# Editing a nanobody against fructose specific permease

Target, fructose specific permease: MELSDILDENIIFPKANYTSKEEVLNGLADLLKKEGYIRDTQEFLQAVYNRENEGVTGIGNLLAIPHGKSESVESPGVAITTLNSKVDWESLDDEGAQIVFLIAIGTENSKDHLTLLSQIARKLGNDEVNTKLLSAQNKKEIVQILTS

Starting nanobody, numbered sequentially along its chain: QVQLVESGGGLVQAGGSLRLSCAVSGRTDNIYLFGWFRQAPGKEREFVAGITRSGDRTYVADSAKGRFTISRDNAKNSVYLQMDSLKPEDTALYYCAASEIGFWVLVLDDFFYDYWGQGTQVTVSS

Co-folded model of the target and the binder:
């Protein structure tokens, strides 16, 4: 299974005008629902907010990796948005978020899918990758940055 | 490969103490986080405590805060969980885990841990 097999342009929304954490999470969860990754948006979002209440998901440099483990997840996936302006988000450096990776995690995920999602998370520790993501103009550029 | 072997579990009365040990072996130069998780019968596996490889950051779940302490001994290549004021609700199989992912914010999340031990049983009688 290749990294390109789990990235789906249909759940990638660059240069979004969301203005709050709630708008981002609702928007990305709606993409996941529309494309069949989750069965129930509110059940999935409850899992995401439960995790947000346990600790921050902003890792610094305007990047956040909110995630939820839920029975509502039909297929593991990552919905991605980049924002035209930063939004408030609990983070290690208190700078908020402008790149958001919403990760859907099922209760019966295959090992291969978990490994590929972990590979995406490792790429996000690279400042050059984050800089390129902020500059990306469309979903195809985002996929290229993450798969190169 | 990294191998993790837990020890120190057993039967203890409520209010008592146990110290769990996790012997870490193999190639550990890529490990960033160590964590303790637990799973009671019929329940989801849950986070208990986590520590960075260097030991400079620790985090303990709210259910165990003030009662449990995680620590690391680099010389012995071991991770410890000191459990004080034990309650029957602490009865579970306790797992040591290690992660190569270098994001502290993920310390809570069992999905991101790469290596797991077989677990050690802790039983707290009332």
């Amino acid at each position: 299974m290749e990294l390109s097999d789990i990235l789906d342009e249909n759940i990638i929304f660059p240069k979004a005008n969301y203005t709050s954490k709630e708008e981002v999470l609702n928007g990305l969860a709606d993409l996941l629902k529309k494309e069949g990754y989750i069965r129930d948006t509110q059940e999935f979002l409850q899992a995401v907010y439960n995790r947000e209440n346990e600790g921050v998901t902003g890792i610094g440099n305007l990047l956040a990796i909110p995630h939820g483990k839920s029975e509502s997840v039909e297929s593991p996936g990552v919905a991605i948005t980049t924002l035209n302006s930063k939004v408030d988000w609990e983070s290690l450096d208190d700078e908020g978020a402008q790149i958001v990776f919403l990760i859907a995690i099922g209760t019966e995920n295959s090992k291969d899918h978990l490994t590929l999602l972990s590979q995406i998370a490792r790429k996000l520790g690279n400042d050059e990758v984050n800089t390129k993501l902020l500059s990306a103009q469309n979903k195809k550029e985002i996929v290229q940055i993450l798969t190169s | 490969q990294v191998q993790l072997v837990e020890s120190g579990g057993g039967l203890v009365q409520a209010g008592g103490s146990l110290r769990l040990s996790c012997a870490v072996s193999g190639r550990t130069d890529n490990i960033y986080l160590f964590g303790w998780f637990r799973q009671a019968p019929g329940k989801e596996r849950e986070f208990v405590a986590g520590i960075t490889r260097s030991g400079d950051r620790t985090y303990v779940a709210d259910s165990a805060k003030g009662r449990f302490t995680i620590s690391r001994d680099n010389a012995k290549n071991s991770v410890y969980l000191q459990m004080d004021s034990l309650k029957p609700e602490d009865t579970a199989l306790y797992y040591c885990a290690a992660s190569e992912i270098g994001f502290w914010v993920l310390v809570l999340d069992d999905f991101f841990y790469d290596y797991w031990g077989q677990g050690t049983q802790v039983t707290v009688s009332s």

All structures and outcomes here were computed by prediction, and no binding was measured.

## Trial 1: F103L/V105T/F111Y

The edits F103L/V105T/F111Y, all in the binder's CDR3 loop, were predicted to impair binding severely. In the starting design, F103 lay against target I59, A121, L124 and G125, V105 against target I59 and L92, and F111 against target I105, L114 and L117. The variant could not be placed reliably on the target. A smaller side chain and added hydroxyls plausibly suited these largely hydrophobic surfaces less well, though no single edit could be blamed. The starting sequence remained the working design.

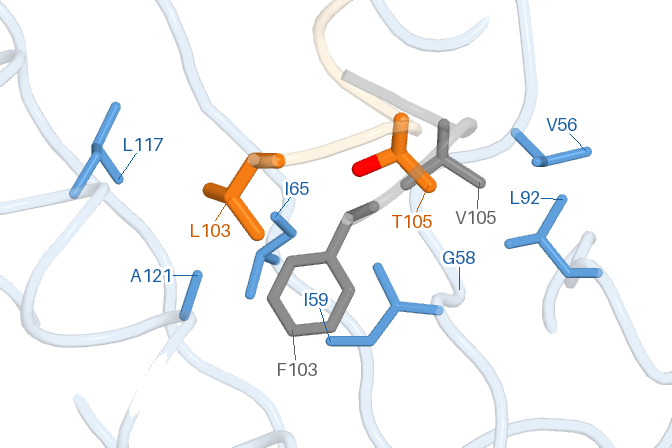
Binder edits V105T and F103L near target I59, L92 and A121, with old side chains in gray, new ones in orange and target residues in blue. These views use one predicted model apiece and draw its polar contacts as dashes; only those that persist from model to model count as bonds in the text.

## Trial 2: I101N/F111H

I101N/F111H was also predicted to impair binding greatly. Binder I101 had rested on target S118, in the same helical stretch as the leucines beneath binder F111. No dependable pose emerged for the variant. Both replacements were more polar, and burying such groups without hydrogen-bond partners may have been too costly. Neither was kept.

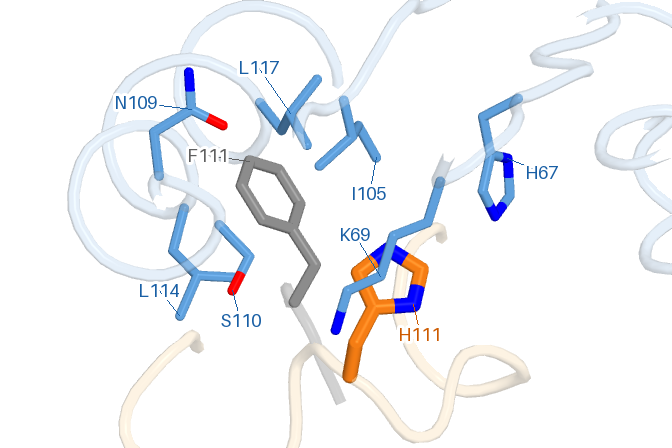
Binder edit F111H with target H67, I105, L114 and L117.

## Trial 3: V105E/L108I

V105E/L108I was predicted to improve binding, and became the working design. Binder E105 retained the valine's backbone hydrogen bond to target R51 and its packing against target I59 and L92, while also reaching target V56. With no salt bridge evident, the glutamate may have helped through its length, laying its methylenes along these loop residues.

Binder I108 met target R51 and E54 just as the leucine had, and binder L106 lost contact with target I65. The contacts made V105E the likelier contributor, but the edits were not tested separately.

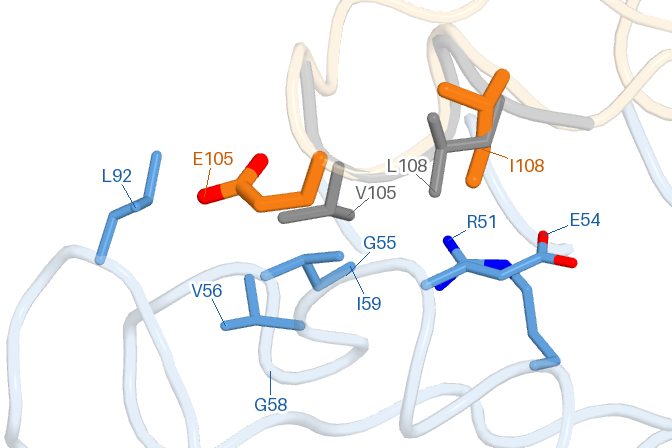
Binder edits V105E and L108I among target R51, E54, V56, I59 and L92.

## Trial 4: L33F/I101V/G102P

Together, L33F/I101V/G102P were predicted to impair binding sharply and were discarded. Binder L33, in CDR1, and G102 had made no persistent contact with the target, whereas I101 touched target S118 and A121 in the working design. The variant's placement was too uncertain to explain the result. Added bulk at position 33 or a restricted backbone at 102 might have altered how CDR3 sat in this combination.

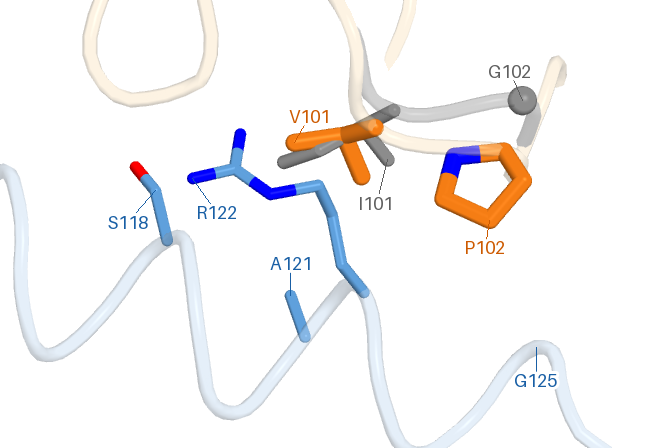
Binder edits I101V and G102P beside target S118, A121, R122 and G125.

## Trial 5: E105R/D109W

The prediction for E105R/D109W was a large impairment of binding, so the working design stood. Binder D109 had nestled against target R51 and H67, forming a salt bridge with the arginine and a hydrogen bond with the histidine. Tryptophan removed that carboxylate, while arginine at binder position 105 brought positive charge to a residue whose backbone had bonded to target R51. Either change could explain why no convincing complex was found.

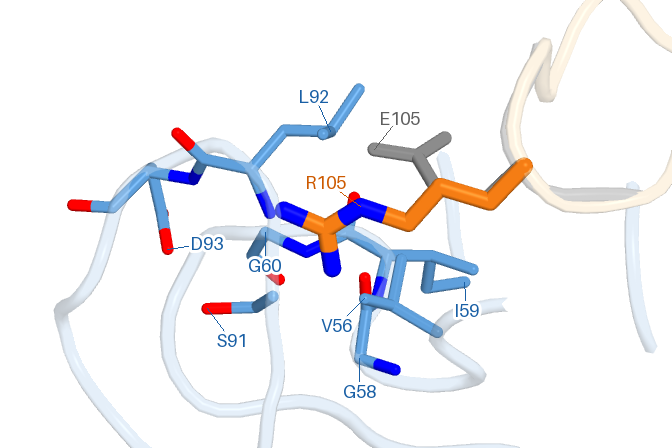
Binder edit E105R, with the variant laid onto the earlier design's pose, near target V56, I59 and L92.

## Trial 6: E105F/D114N

E105F/D114N was predicted to impair binding heavily and was set aside. Binder E105 had lain across target V56, I59 and L92, while binder D114 only grazed target S118. A phenyl ring might seem a natural partner for that hydrophobic patch, yet the variant had no well-defined pose. The ring may have been too broad and rigid, although the lost charge at binder position 114 could also have mattered.

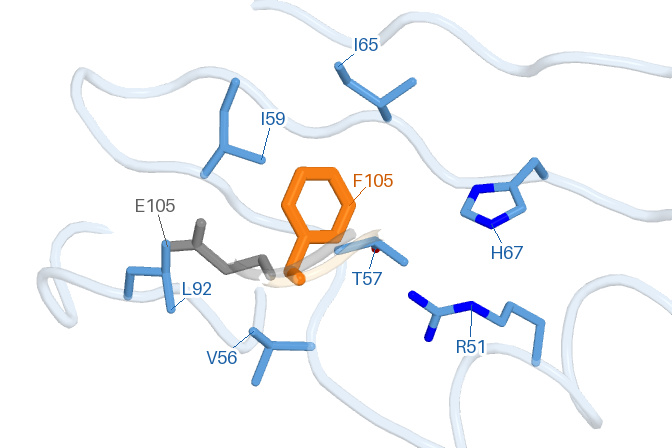
Binder edit E105F with target R51, V56, I59 and L92.

## Trial 7: E100W/F111Y

With E100W/F111Y, predicted binding was badly impaired, and neither edit was retained. In the working design, binder E100 formed a salt bridge with target R122, and binder F111 sat against target H67, I105 and L114. Tryptophan could not supply the ion pair, and tyrosine added a hydroxyl at a mostly nonpolar site. As in trial 1, a variant carrying F111Y could not be positioned with confidence, which cast suspicion on the hydroxyl without isolating its effect.

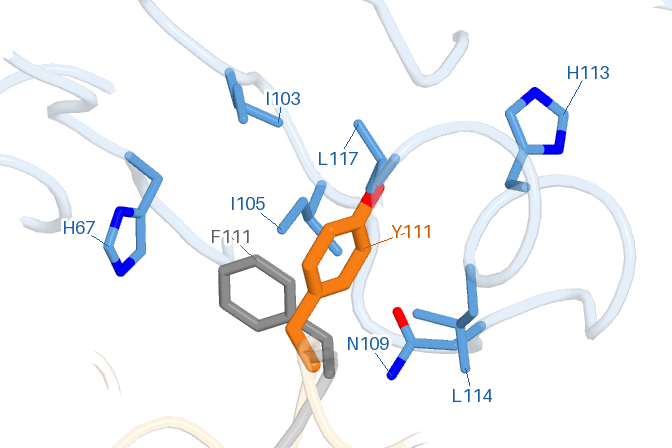
Binder edit F111Y, with the variant superimposed on the earlier design's pose, beside target H67, I105 and L114.

## Trial 8: E105V/D109E

E105V/D109E was predicted to impair binding markedly, leaving the working design unchanged. No trustworthy pose remained to inspect. Valine at binder position 105 had been compatible with the starting interface, so the seemingly mild D109E was the stronger suspect. Its extra methylene could have pushed the carboxylate out of register with target R51 and H67, suggesting that geometry mattered here as well as charge.

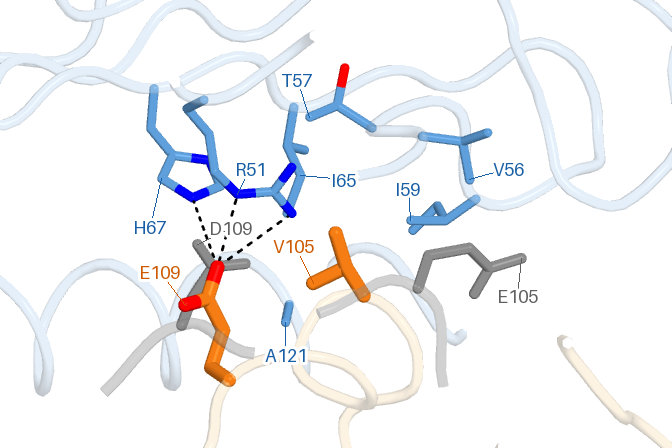
Binder edits E105V and D109E with target R51, V56, I59 and H67.

## Trial 9: I101L/F111Q

Binding was predicted to be strongly impaired by I101L/F111Q, and the pair was dropped. The nanobody adopted a different pose, in which its L101 touched target S118 and R122 in place of S118 and A121. Binder Q111 made no lasting contact, whereas the phenylalanine had covered target H67, I105 and L114. A flexible, polar amide was probably a poor substitute for the ring, in keeping with the tyrosine and histidine variants.

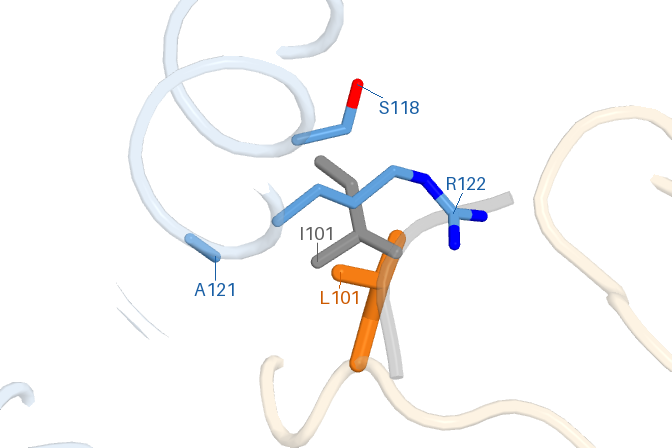
Binder edit I101L beside target S118, A121 and R122.

## Trial 10: G102P/V107L

G102P/V107L was predicted to improve binding, and both edits entered the working design. Binder P102 just brushed target G125, where glycine had made no stable contact, and binder residue 107 had no regular target partner as either valine or leucine. Elsewhere, binder F112 gained packing against target A121, while binder F111 lost target L114.

These small shifts did not clearly explain the gain. Proline may have stiffened CDR3 in a useful conformation, but its presence in trial 4 showed that it did not guarantee improvement.

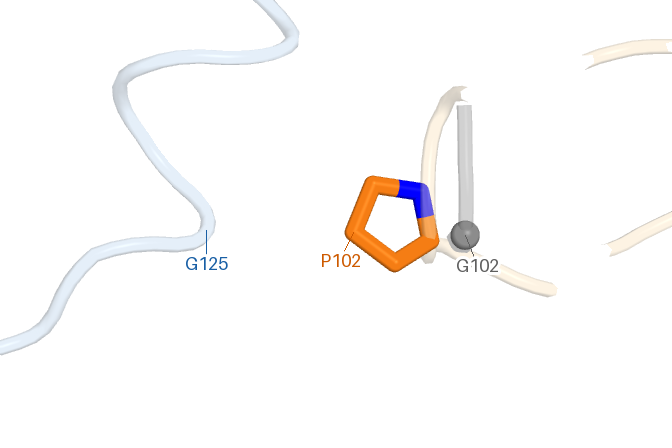
Binder edit G102P next to target G125.

## Trial 11: E100L/I101V

The pair E100L/I101V was predicted to impair binding substantially and was not adopted. Binder E100 had both leaned on target R122 and paired with its charge. In the variant the pose changed, and L100 found no consistent partner. Binder V101 touched target S118, A121 and R122, where isoleucine had met only S118, but this broader contact evidently did not compensate. Losing the salt bridge may have unsettled the pose in this sequence context.

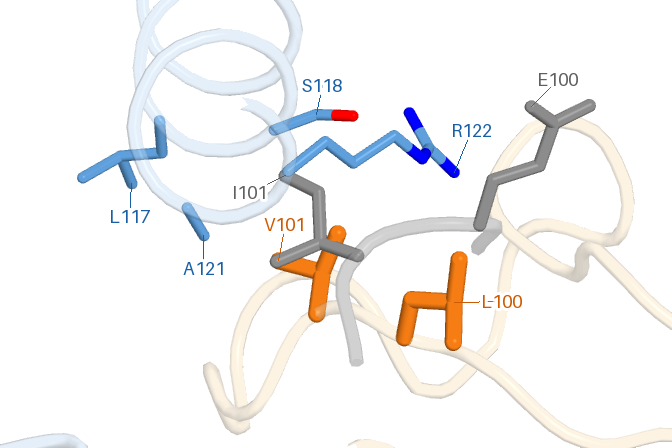
Binder edits I101V and E100L with target L117, S118, A121 and R122.

## Trial 12: I108Y/D110Q

A severe impairment of binding was predicted for I108Y/D110Q, so the working design was kept. Binder I108 had rested against target R51 and E54, and binder D110 had lightly touched target K69, its salt-bridge partner in the starting design. The nanobody settled differently, with neither new residue holding onto the target. Tyrosine may have been too large for its site, and glutamine gave up any attraction to the lysine.

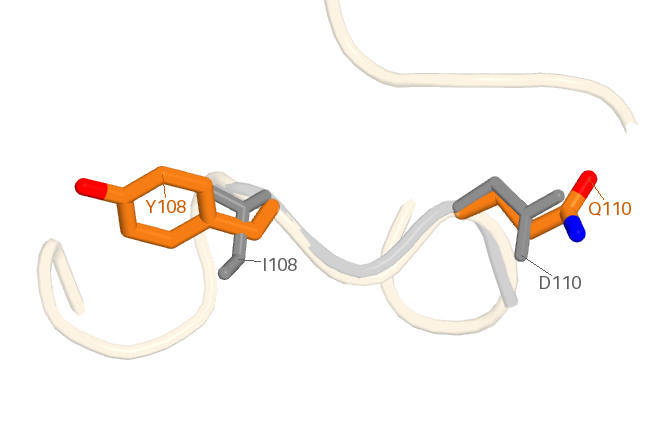
Binder edits I108Y and D110Q, with the old binder laid onto the new pose and no target residue close enough to be drawn.

## Trial 13: E100L/I101V/W104K

E100L/I101V/W104K was predicted to improve binding and became the working design. Binder L100 lay against target R122 without the former salt bridge, and V101 spanned target S118, A121 and R122. Binder K104 packed against target L92, which the tryptophan had only skimmed. In addition, binder P102 gained contact with target R122, and binder D114 formed a hydrogen bond to target S118.

This variant differed from that of trial 11 only by W104K, so that edit turned a large predicted loss into a gain. Lysine's slender chain may have fitted beside target L92 better than the indole, letting the rest of the loop settle. Whether E100L and I101V themselves helped remained unresolved.

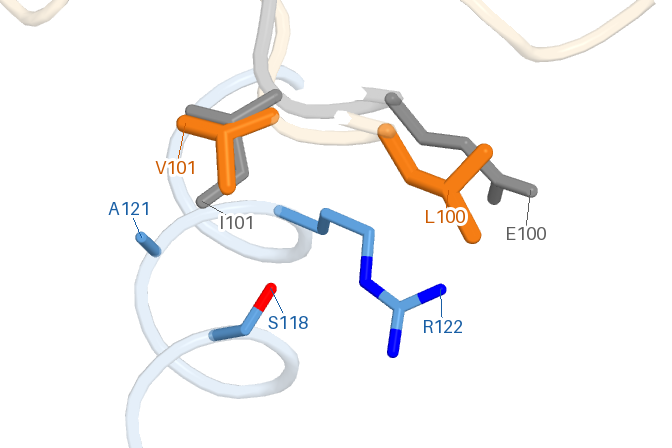
Binder edits I101V and E100L alongside target S118, A121 and R122.

## Trial 14: L100W/E105V

L100W/E105V was predicted to impair binding greatly and was not carried forward. Binder W100 made a backbone hydrogen bond to target R122 in place of the leucine's packing. Binder V105 kept its contacts with target R51, I59 and L92 but no longer reached V56. Binder L106 moved from target I59 to I65, while binder F103 and F111 regained target A121 and L114, respectively.

Losing target V56 fitted the interpretation of trial 3, and tryptophan at binder position 100 had also accompanied the setback in trial 7. Still, the contacts did not account for so large an effect.

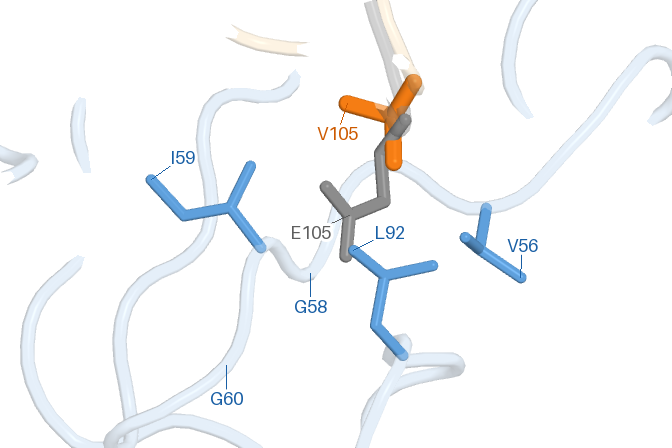
Binder edit E105V near target V56, I59 and L92.

## Trial 15: L100N/F103I/D110E

For L100N/F103I/D110E, predicted binding was sharply impaired, and the edits were rejected. Binder L100 had covered target R122, F103 had lain on target I59, L124 and G125, and D110 had made glancing contact with target K69. The variant gave no reliable pose. Weaker nonpolar packing at binder positions 100 and 103 was a plausible cause, but could not be separated from the longer acid at 110.

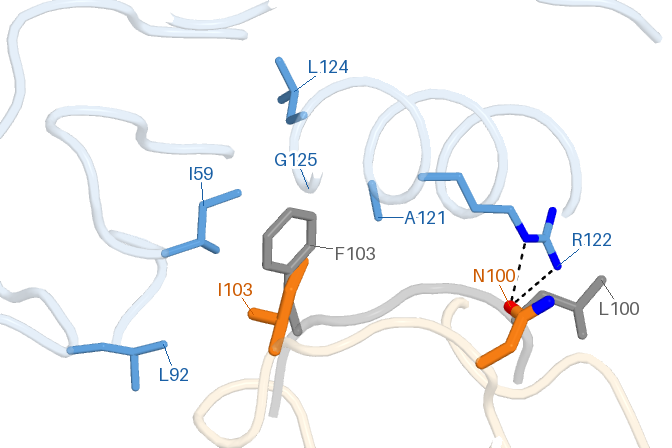
Binder edits F103I and L100N with target I59, R122, L124 and G125.

## The final design

The best design overall came from trial 13 and carried E100L/I101V/G102P/W104K/V105E/V107L/L108I. It was predicted to bind far better than the starting nanobody, through a confidently modelled interface.

Final sequence: QVQLVESGGGLVQAGGSLRLSCAVSGRTDNIYLFGWFRQAPGKEREFVAGITRSGDRTYVADSAKGRFTISRDNAKNSVYLQMDSLKPEDTALYYCAASLVPFKELLIDDFFYDYWGQGTQVTVSS

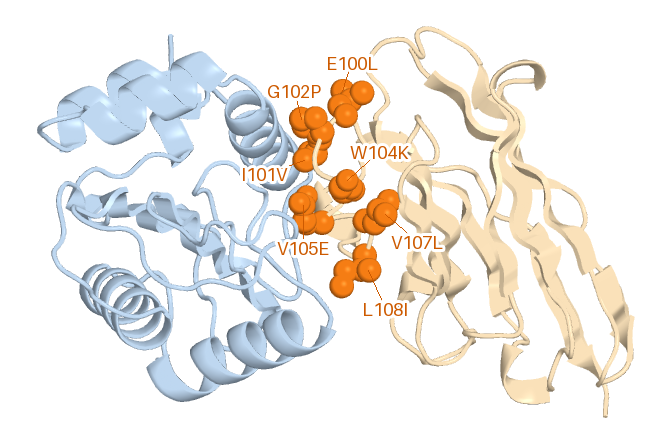
The whole final complex, with the target in pale blue, the binder in pale orange and side chains that differ from the start as orange spheres.

## What the predictions favored

CDR3 carried the final interface. The predictions favored phenylalanine at binder position 103, against target I59, L124 and G125, and at 111, against target H67 and I105. The unedited binder F112 added a ring against target I103 and A121. The preferred polar anchor was a short acid, binder D109, engaging target R51 and H67, with aliphatic binder I108 beside it. Aspartate also persisted at binder positions 110 and 114, near target K69 and S118.

Along the target helix bearing S118 and R122, the favored binder residues were the nonpolar L100, V101 and P102, with the first two succeeding only alongside K104. Long, flexible side chains, binder K104 and E105, suited the target loop surface formed by V56, I59 and L92.

The predictions argued against polar replacements at binder position 111, smaller aliphatics at 103, longer residues at 109 or 110, arginine at 105, and bulky aromatics at 100, 105 or 108. Because edits came in groups, these remained inferences from combinations, and only W104K had its benefit isolated, in a single background.